Scientist: The target is a DUF6306 domain-containing protein from an unclassified Sphingomonas.

Target sequence: MSARDDLLASLNELLEAERAGARVALDALKDAVSTKAEHLLRDVRADESRWCAMLSHHIARLGGQPSRQTGAFHGKAMAIADPIARLAFLNRGQAWVVRRLEALMPGVADDDALRGDLQAMWDSHRVNIGRTEDFLTTLKQPADQSK

Starting binder: MSKDRKEIIKDVREFVIEKAEEFESGKISSAFKFYDLIPKKIEEDFDLEEVNKLFDLLTYGNGYEDLLEYLRKQ

Here is the predicted structure of the unmutated complex.
């Protein structure tokens, strides 16, 4: 039927989103507001590149063709001039990936390797979302105004 | 980094080949575990400009194949 085709389409959608996020994290390094923001962006960039490789591996293993496209998120994010607002927008993109993984996971119960990898991807995104939220909260409410 | 670029390339290439063989043989049973090792190794050994180029090969390539091809030609 089309269950396999639906799975491959979902994995390609995630791949395209991760490519966009990886590119945003890379491009945002040019105007990172601090060393802490730079480290966060590099970590997100590295993670999203890893997830792209993992996704393309499974798409090919399942007989699909990995997409050659980058998701539209990149253009939307880079249109945001303020680096702080852009980082918050990137984080909302990562939250979108978490929701898509949650929707996908029930359908992959019979593929232990893929399910385990998608679970690790889910775990990693939640960690990075929290790191980014903590960083952004610090910027919004500096008690000493950076002395 | 105390190593020159050619030495770093050789070390990373050998690392990727070793881990790919372990992944293909099942000694590393999870694609996540395999693909977690490669960005960590790249970040340890290369400067930012090279890291970004190598990450593009993972981001836009097919698994590790484009990265390994690049490393072999260096």
């Amino acid at each position: 039927m089309s269950a396999r085709d639906d799975l491959l389409a979902s994995l390609n959608e995630l791949l395209e989103a991760e490519r966009a996020g990886a590119r945003v994290a890379l491009d945002a390094l040019k105007d990172a507001v601090s060393t802490k923001a730079e480290h966060l962006l590099r970590d997100v960039r590295a993670d999203e590149s890893r997830w792209c490789a993992m996704l393309s591996h499974h798409i090919a293993r399942l007989g699909g063709q990995p997409s050659r496209q980058t998701g539209a998120f990149h253009g939307k994010a880079m249109a945001i001039a303020d680096p702080i607002a852009r980082l918050a927008f990137l984080n909302r993109g990562q939250a979108w990936v978490v929701r898509r993984l949650e929707a996908l996971m029930p359908g992959v119960a019979d593929d232990d390797a893929l399910r385990g990898d998608l679970q690790a991807m889910w775990d990693s995104h939640r960690v990075n979302i929290g790191r980014t939220e903590d960083f952004l909260t610090t910027l919004k409410q500096p008690a000493d105004q950076s002395k | 980094m105390s190593k020159d670029r050619k030495e770093i390339i050789k070390d990373v290439r050998e690392f990727v080949i070793e881990k790919a063989e372990e992944f293909e043989s099942g000694k590393i049973s999870s694609a996540f575990k395999f693909y977690d090792l490669i960005p960590k190794k790249i970040e340890e050994d290369f400067d930012l400009e090279e890291v970004n180029k190598l990450f593009d090969l993972l981001t836009y390539g097919n698994g590790y194949e484009d990265l390994l091809e690049y490393l072999r030609k260096q």

Colleague: All structures and binding effects here are computed rather than measured, so they may be mistaken.

Scientist: What does G61A do? The binder's G61 sits in a loop and only grazes the target's S56.

Colleague: Predicted binding is much weaker, and the variant has no reliable placement. So faint a contact hardly explains that, but the loop may need a backbone shape that glycine allows.

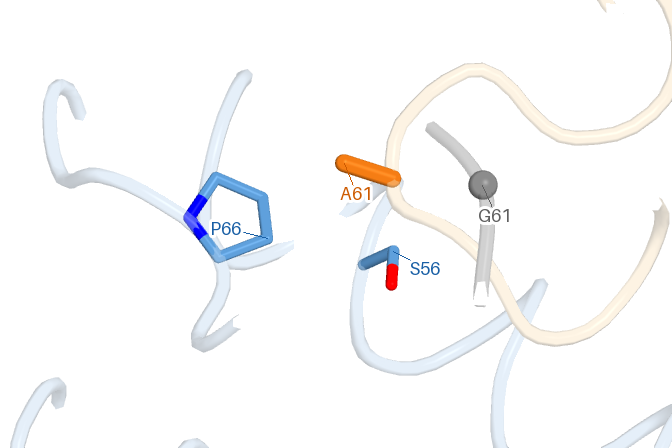
G61A near the target's S56 and P66, with the old side chain gray, the new one orange and target residues blue. Dashes in these pictures mark polar contacts in a single prediction; some don't hold up in repeat predictions, and the text doesn't count them.

Scientist: And A31E? That alanine, in the binder's second helix, rests against the target's H57.

Colleague: It is predicted to weaken binding greatly, leaving no dependable bound structure. Glutamate probably needs more room, and it brings negative charge near the target's D117.

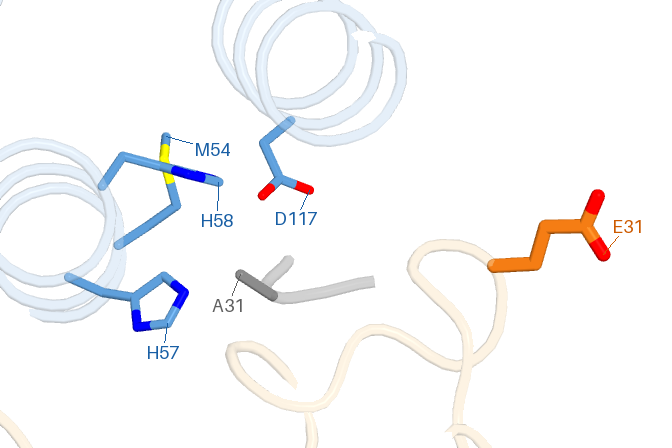
A31E overlaid on the earlier pose, with the target's M54, H57, H58 and D117.

Scientist: Next is Y35F+T59W. Y35, in the second helix, meets the target's A53. T59, in the third, touches the target's R19 and C52 and hydrogen-bonds to S49 and, through the backbone, R19.

Colleague: Predicted affinity is far lower, and the binding geometry becomes uncertain. Tryptophan may be too bulky there, though the loss of tyrosine's hydroxyl could also matter.

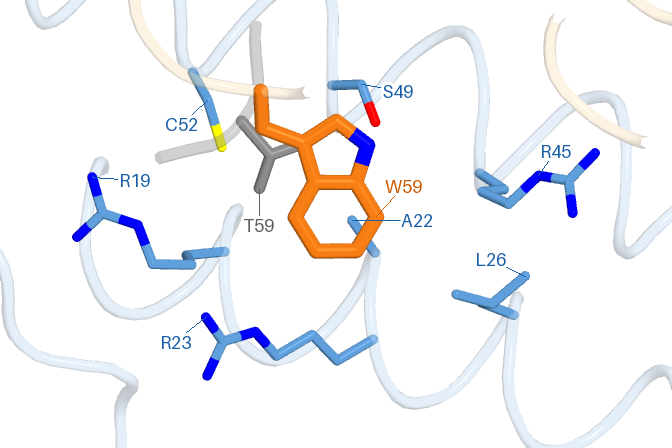
T59W among the target's R19, A22, R23, L26, R45, S49 and C52.

Scientist: What about F32D? In the second helix, F32 lies against the target's W51, D117 and A120, with a backbone hydrogen bond to D117.

Colleague: The swap is predicted to weaken binding sharply. Aspartate keeps those contacts and adds a salt bridge to the target's R50, but sits close to the like-charged D117. Repulsion likely outweighs the gain, and the binder's S30 also loses its hydrogen bond to D117.

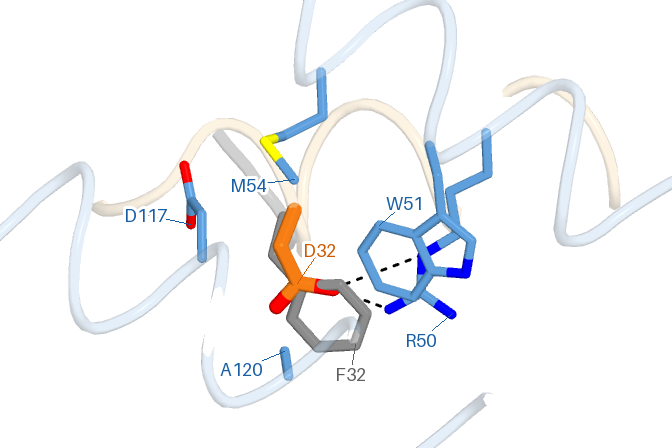
F32D with the target's R50, W51, M54, D117 and A120.

Scientist: How does S30N+Y60L fare? S30, in a loop, hydrogen-bonds to the target's D117, and Y60, in the third helix, leans on the target's R19.

Colleague: Predicted binding is far weaker. Asparagine only brushes D117, while leucine leaves R19 and makes a backbone hydrogen bond to the target's R68. Binder residues 39, 58 and 59 lose packing contacts too, so either swap may be unsettling the fit.

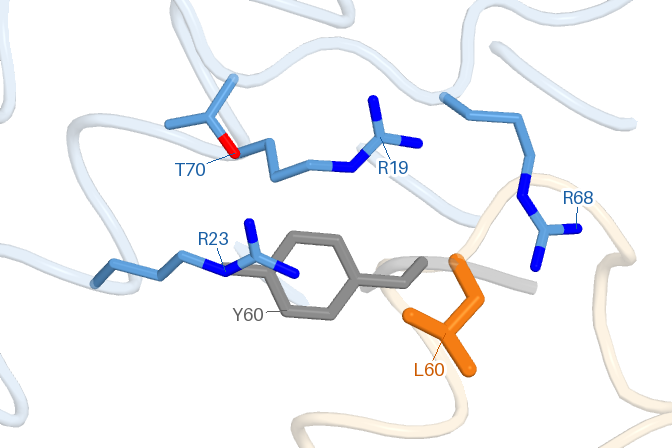
Y60L with the target's R19, R23, R68 and T70.

Scientist: Then F23Y+F32L? F23, in the first helix, touches the target's H57, and F32 covers the patch around W51.

Colleague: Predicted affinity is lower. Tyrosine trades H57 for a hydrogen bond to the target's D117, and leucine retains only A120. The new bond apparently cannot repay the losses, though the swaps' separate effects are unknown.

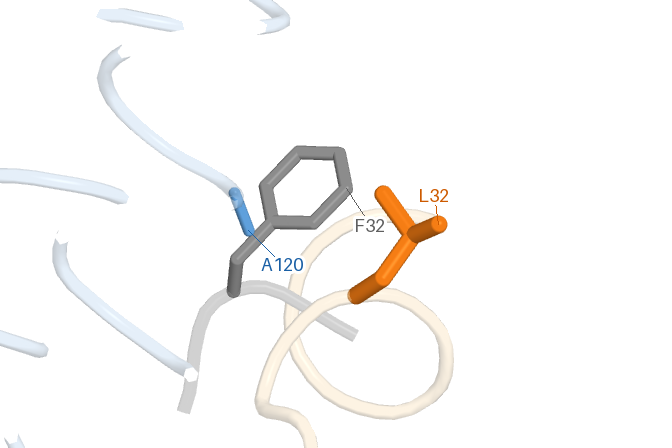
F32L by the target's A120, with the old binder overlaid on the new pose.

Scientist: What happens with L48F? This leucine in the third helix contacts the target's R42.

Colleague: It is predicted to strengthen binding, and the variant becomes the current lead. Phenylalanine keeps R42 and also reaches the target's L29, so the larger ring probably buries more nonpolar surface.

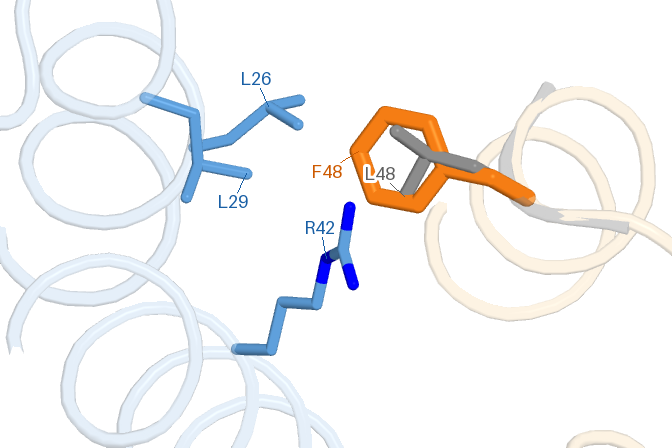
L48F with the target's L26, L29 and R42.

Scientist: And A31L? In the current lead, A31 nestles against the target's M54 and H57, with a backbone hydrogen bond to D117.

Colleague: Predicted affinity is much lower. Leucine holds no lasting contact, and the neighboring F32 comes away from D117. Since glutamate also fares badly here, the space seems to suit a small side chain.

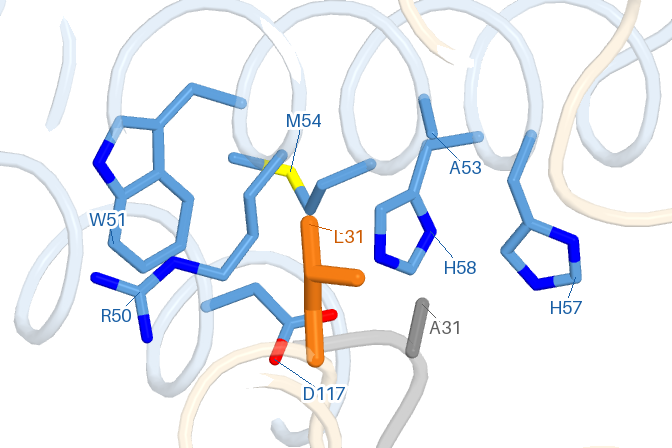
A31L with the target's R50, W51, A53, M54, H57, H58 and D117.

Scientist: N52P+L58V changes the third helix. N52 lightly touches the target's L26 and R45, and L58 sits against A53.

Colleague: The pair is predicted to weaken binding severely, with no trustworthy docking. Proline disrupts helical hydrogen bonding, and valine is shorter and less suited to helices than leucine, so either could be responsible.

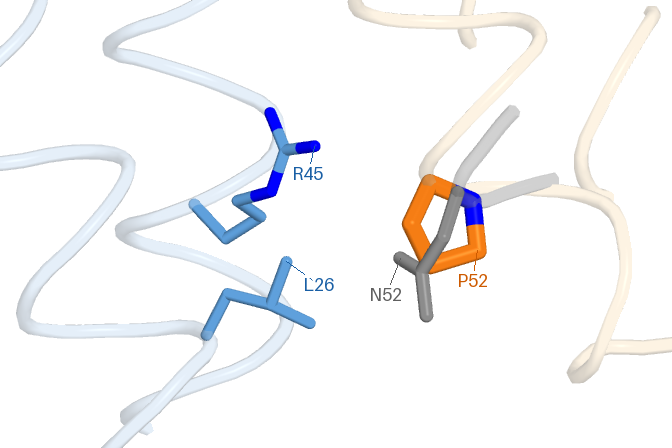
N52P overlaid on the earlier pose, beside the target's L26 and R45.

Scientist: What of F32L+T59D? F32 still meets the target's W51, D117 and A120. T59 touches R19 and C52 and hydrogen-bonds to R19, R45 and S49.

Colleague: Predicted binding is much weaker, and no convincing complex emerges. Aspartate may be costly to bury despite the nearby arginines, but F32L also appears in an earlier setback and could share the blame.

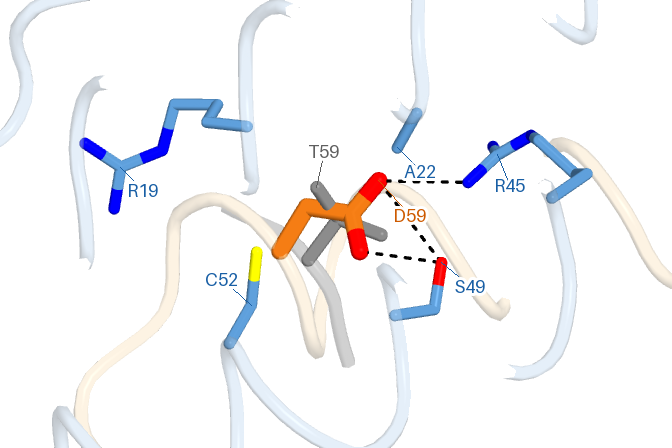
T59D with the target's R19, A22, R45, S49 and C52.

Scientist: How about Y60E, replacing the ring that lies against the target's R19?

Colleague: Predicted affinity is far lower. Glutamate forms a backbone hydrogen bond to R19 and a salt bridge to the target's R23, but the packing against R19 goes, as does the binder's T59 contact with C52. Neither leucine nor glutamate reproduces that packing, which suggests the ring matters.

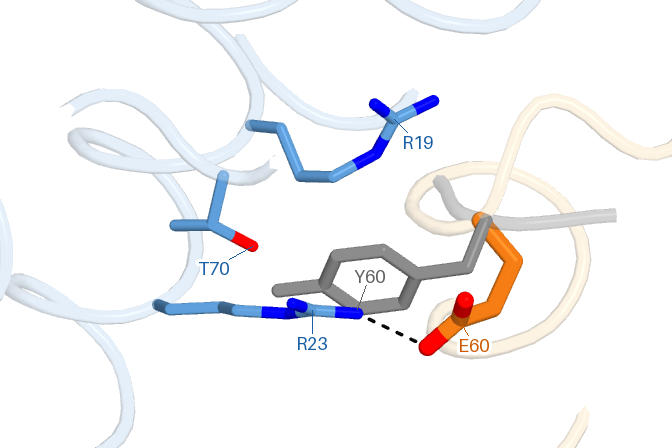
Y60E with the target's R19, R23 and T70.

Scientist: And F55Q+T59I? In the third helix, F55 rests on the target's R45 and A46, while T59 has its contacts with R19, R45, S49 and C52.

Colleague: Predicted binding is stronger, so both swaps join L48F in the current lead. Glutamine hydrogen-bonds to R45 and fits against R45 and S49. Isoleucine keeps the backbone bond to R19 and touches R19, A22 and S49. A polar group at 55 and a nonpolar one at 59 plausibly match this surface better, but neither can be credited alone.

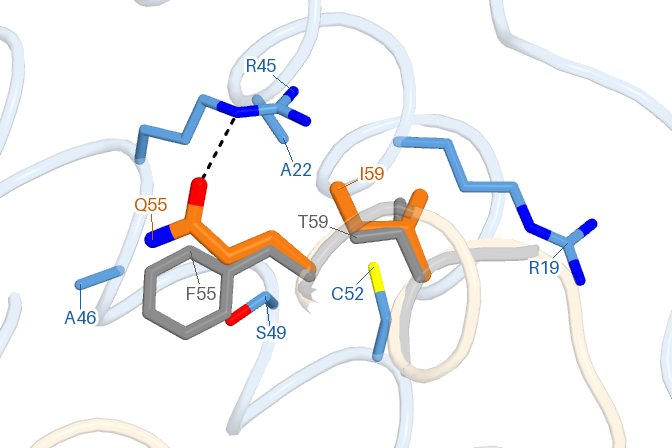
F55Q+T59I with the target's R19, A22, R45, A46, S49 and C52.

Scientist: What does D36I do? D36, in the second helix, lies against the target's R50 and forms a salt bridge with it.

Colleague: The swap is predicted to weaken binding. Isoleucine scarcely reaches R50, and losing the charge pair probably costs more than the small packing gains elsewhere return.

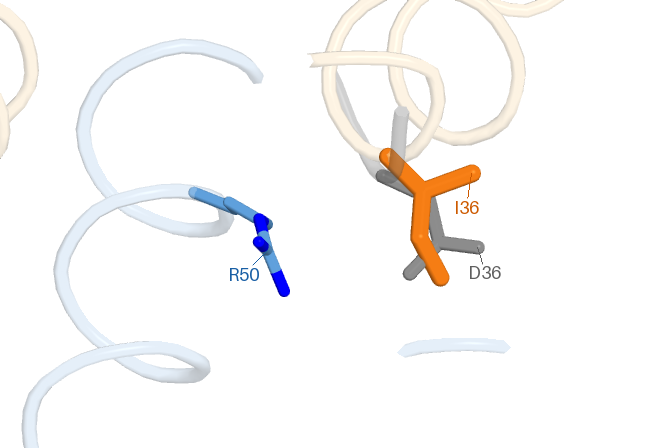
D36I beside the target's R50.

Scientist: And F32K? F32 now touches the target's R50 as well as W51, D117 and A120.

Colleague: Predicted affinity is much lower. Lysine finds no stable partner, and the binder's S30 and A31 lose their holds on D117 and H57. Its long, positive side chain may sit poorly beside R50, even with D117 nearby.

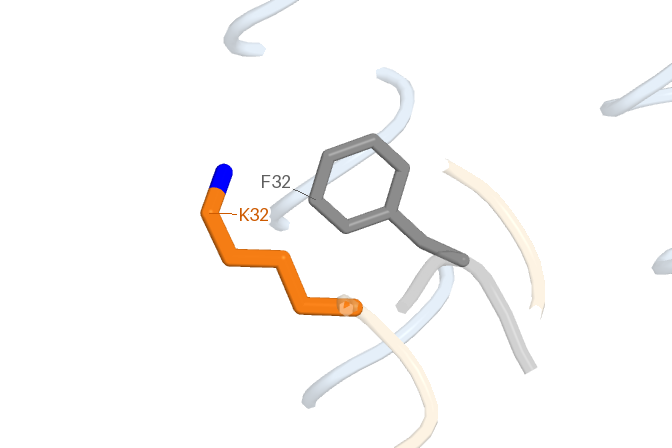
F32K with the old binder overlaid on the new pose and no target residue close enough to draw.

Scientist: What about F23L on its own, where the ring meets the target's H57?

Colleague: Predicted binding is far weaker. Leucine still touches H57, and the binder's E43 even gains a salt bridge to the target's R50, so the contacts don't explain it. Perhaps the ring fits histidine better or supports the binder's fold.

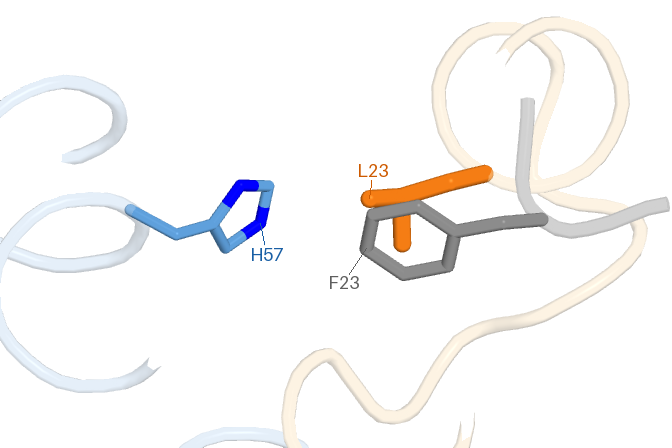
F23L beside the target's H57.

Scientist: Then F32S, again replacing the ring against the target's R50, W51, D117 and A120?

Colleague: Predicted affinity is higher, and F32S enters the current lead. Serine gives up A120 but still touches W51 and D117, with backbone hydrogen bonds to R50 and D117 and a side-chain bond to D117. A small, neutral hydroxyl seems to suit a site flanked by opposite charges, offering a bond that leucine cannot, without the charge of aspartate or lysine.

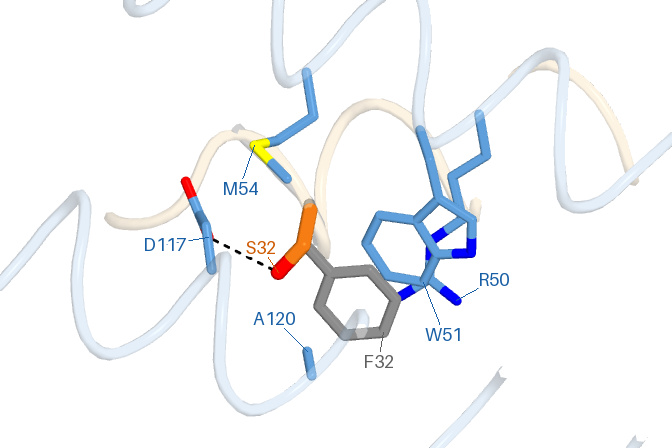
F32S with the target's R50, W51, M54, D117 and A120.

Scientist: How does F23L+E43L fare? F23 touches the target's H57, and E43, in the second helix, just skims R42 and A46.

Colleague: Together they are predicted to weaken binding greatly. L23 has no persistent target contact, and L43 only grazes A46. F23L alone does similar harm in the previous lead, making it the likelier cause.

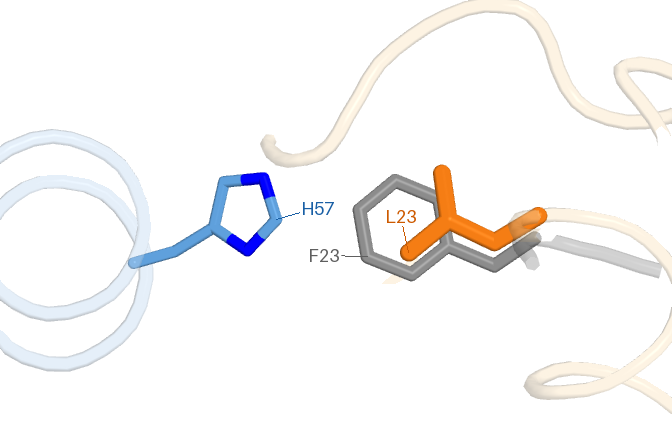
F23L with the target's H57.

Scientist: And Q55Y? The binder's Q55 hydrogen-bonds to the target's R45 and lies against R45 and S49.

Colleague: Predicted binding is weaker. Tyrosine touches R45, A46 and S49 but loses the hydrogen bond, which suggests that this bond is worth more than the extra aromatic surface.

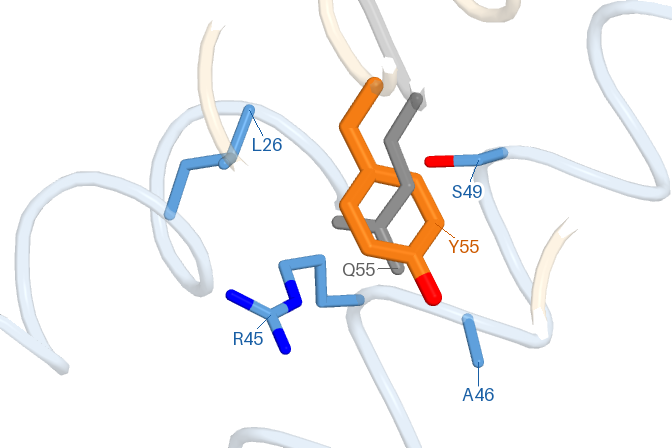
Q55Y with the target's L26, R45, A46 and S49.

Scientist: Which design comes out best overall?

Colleague: The one carrying F32S+L48F+F55Q+T59I. Its predicted binding is far stronger than the starting binder's, and its interface is modelled with confidence.

Final binder: MSKDRKEIIKDVREFVIEKAEEFESGKISSASKFYDLIPKKIEEDFDFEEVNKLQDLLIYGNGYEDLLEYLRKQ

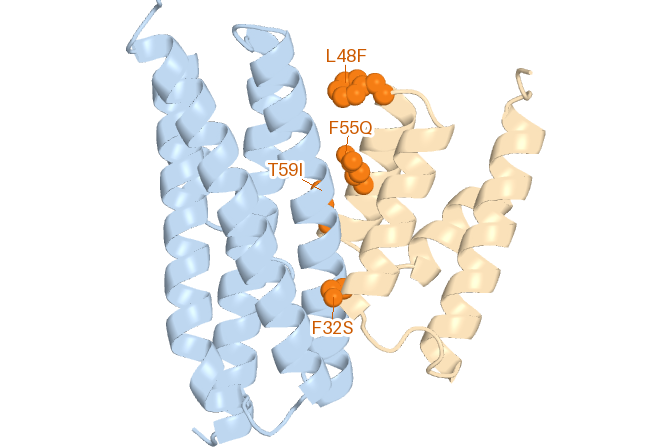
The whole final complex, with the target pale blue, the binder pale orange and side chains that differ from the start as orange spheres.

Scientist: So what does this target want from a binder?

Colleague: Around the target's R50, W51, H57 and D117, the predictions favor phenylalanine at binder position 23, a small alanine at 31, a neutral hydrogen-bonding serine at 32 and an acidic residue at 36 to pair with R50.

Along the binder's third helix, they favor an aromatic ring at 48 to reach the target's L29 and R42, glutamine at 55 to bond with R45, and tyrosine at 60 against R19, followed by glycine. Isoleucine at 59 fits by R19, A22, S49 and C52, though its support comes only in combination with Q55. The binder's Y35, N52, D56 and L58 also contribute contacts, but none is varied alone.

The predictions disfavor bulk at 31, charge at 32 and giving up the rings at 23 or 60. Less certainly, they argue against proline at 52 and tryptophan or aspartate at 59. A new salt bridge does not ensure higher predicted affinity when neighboring contacts are lost.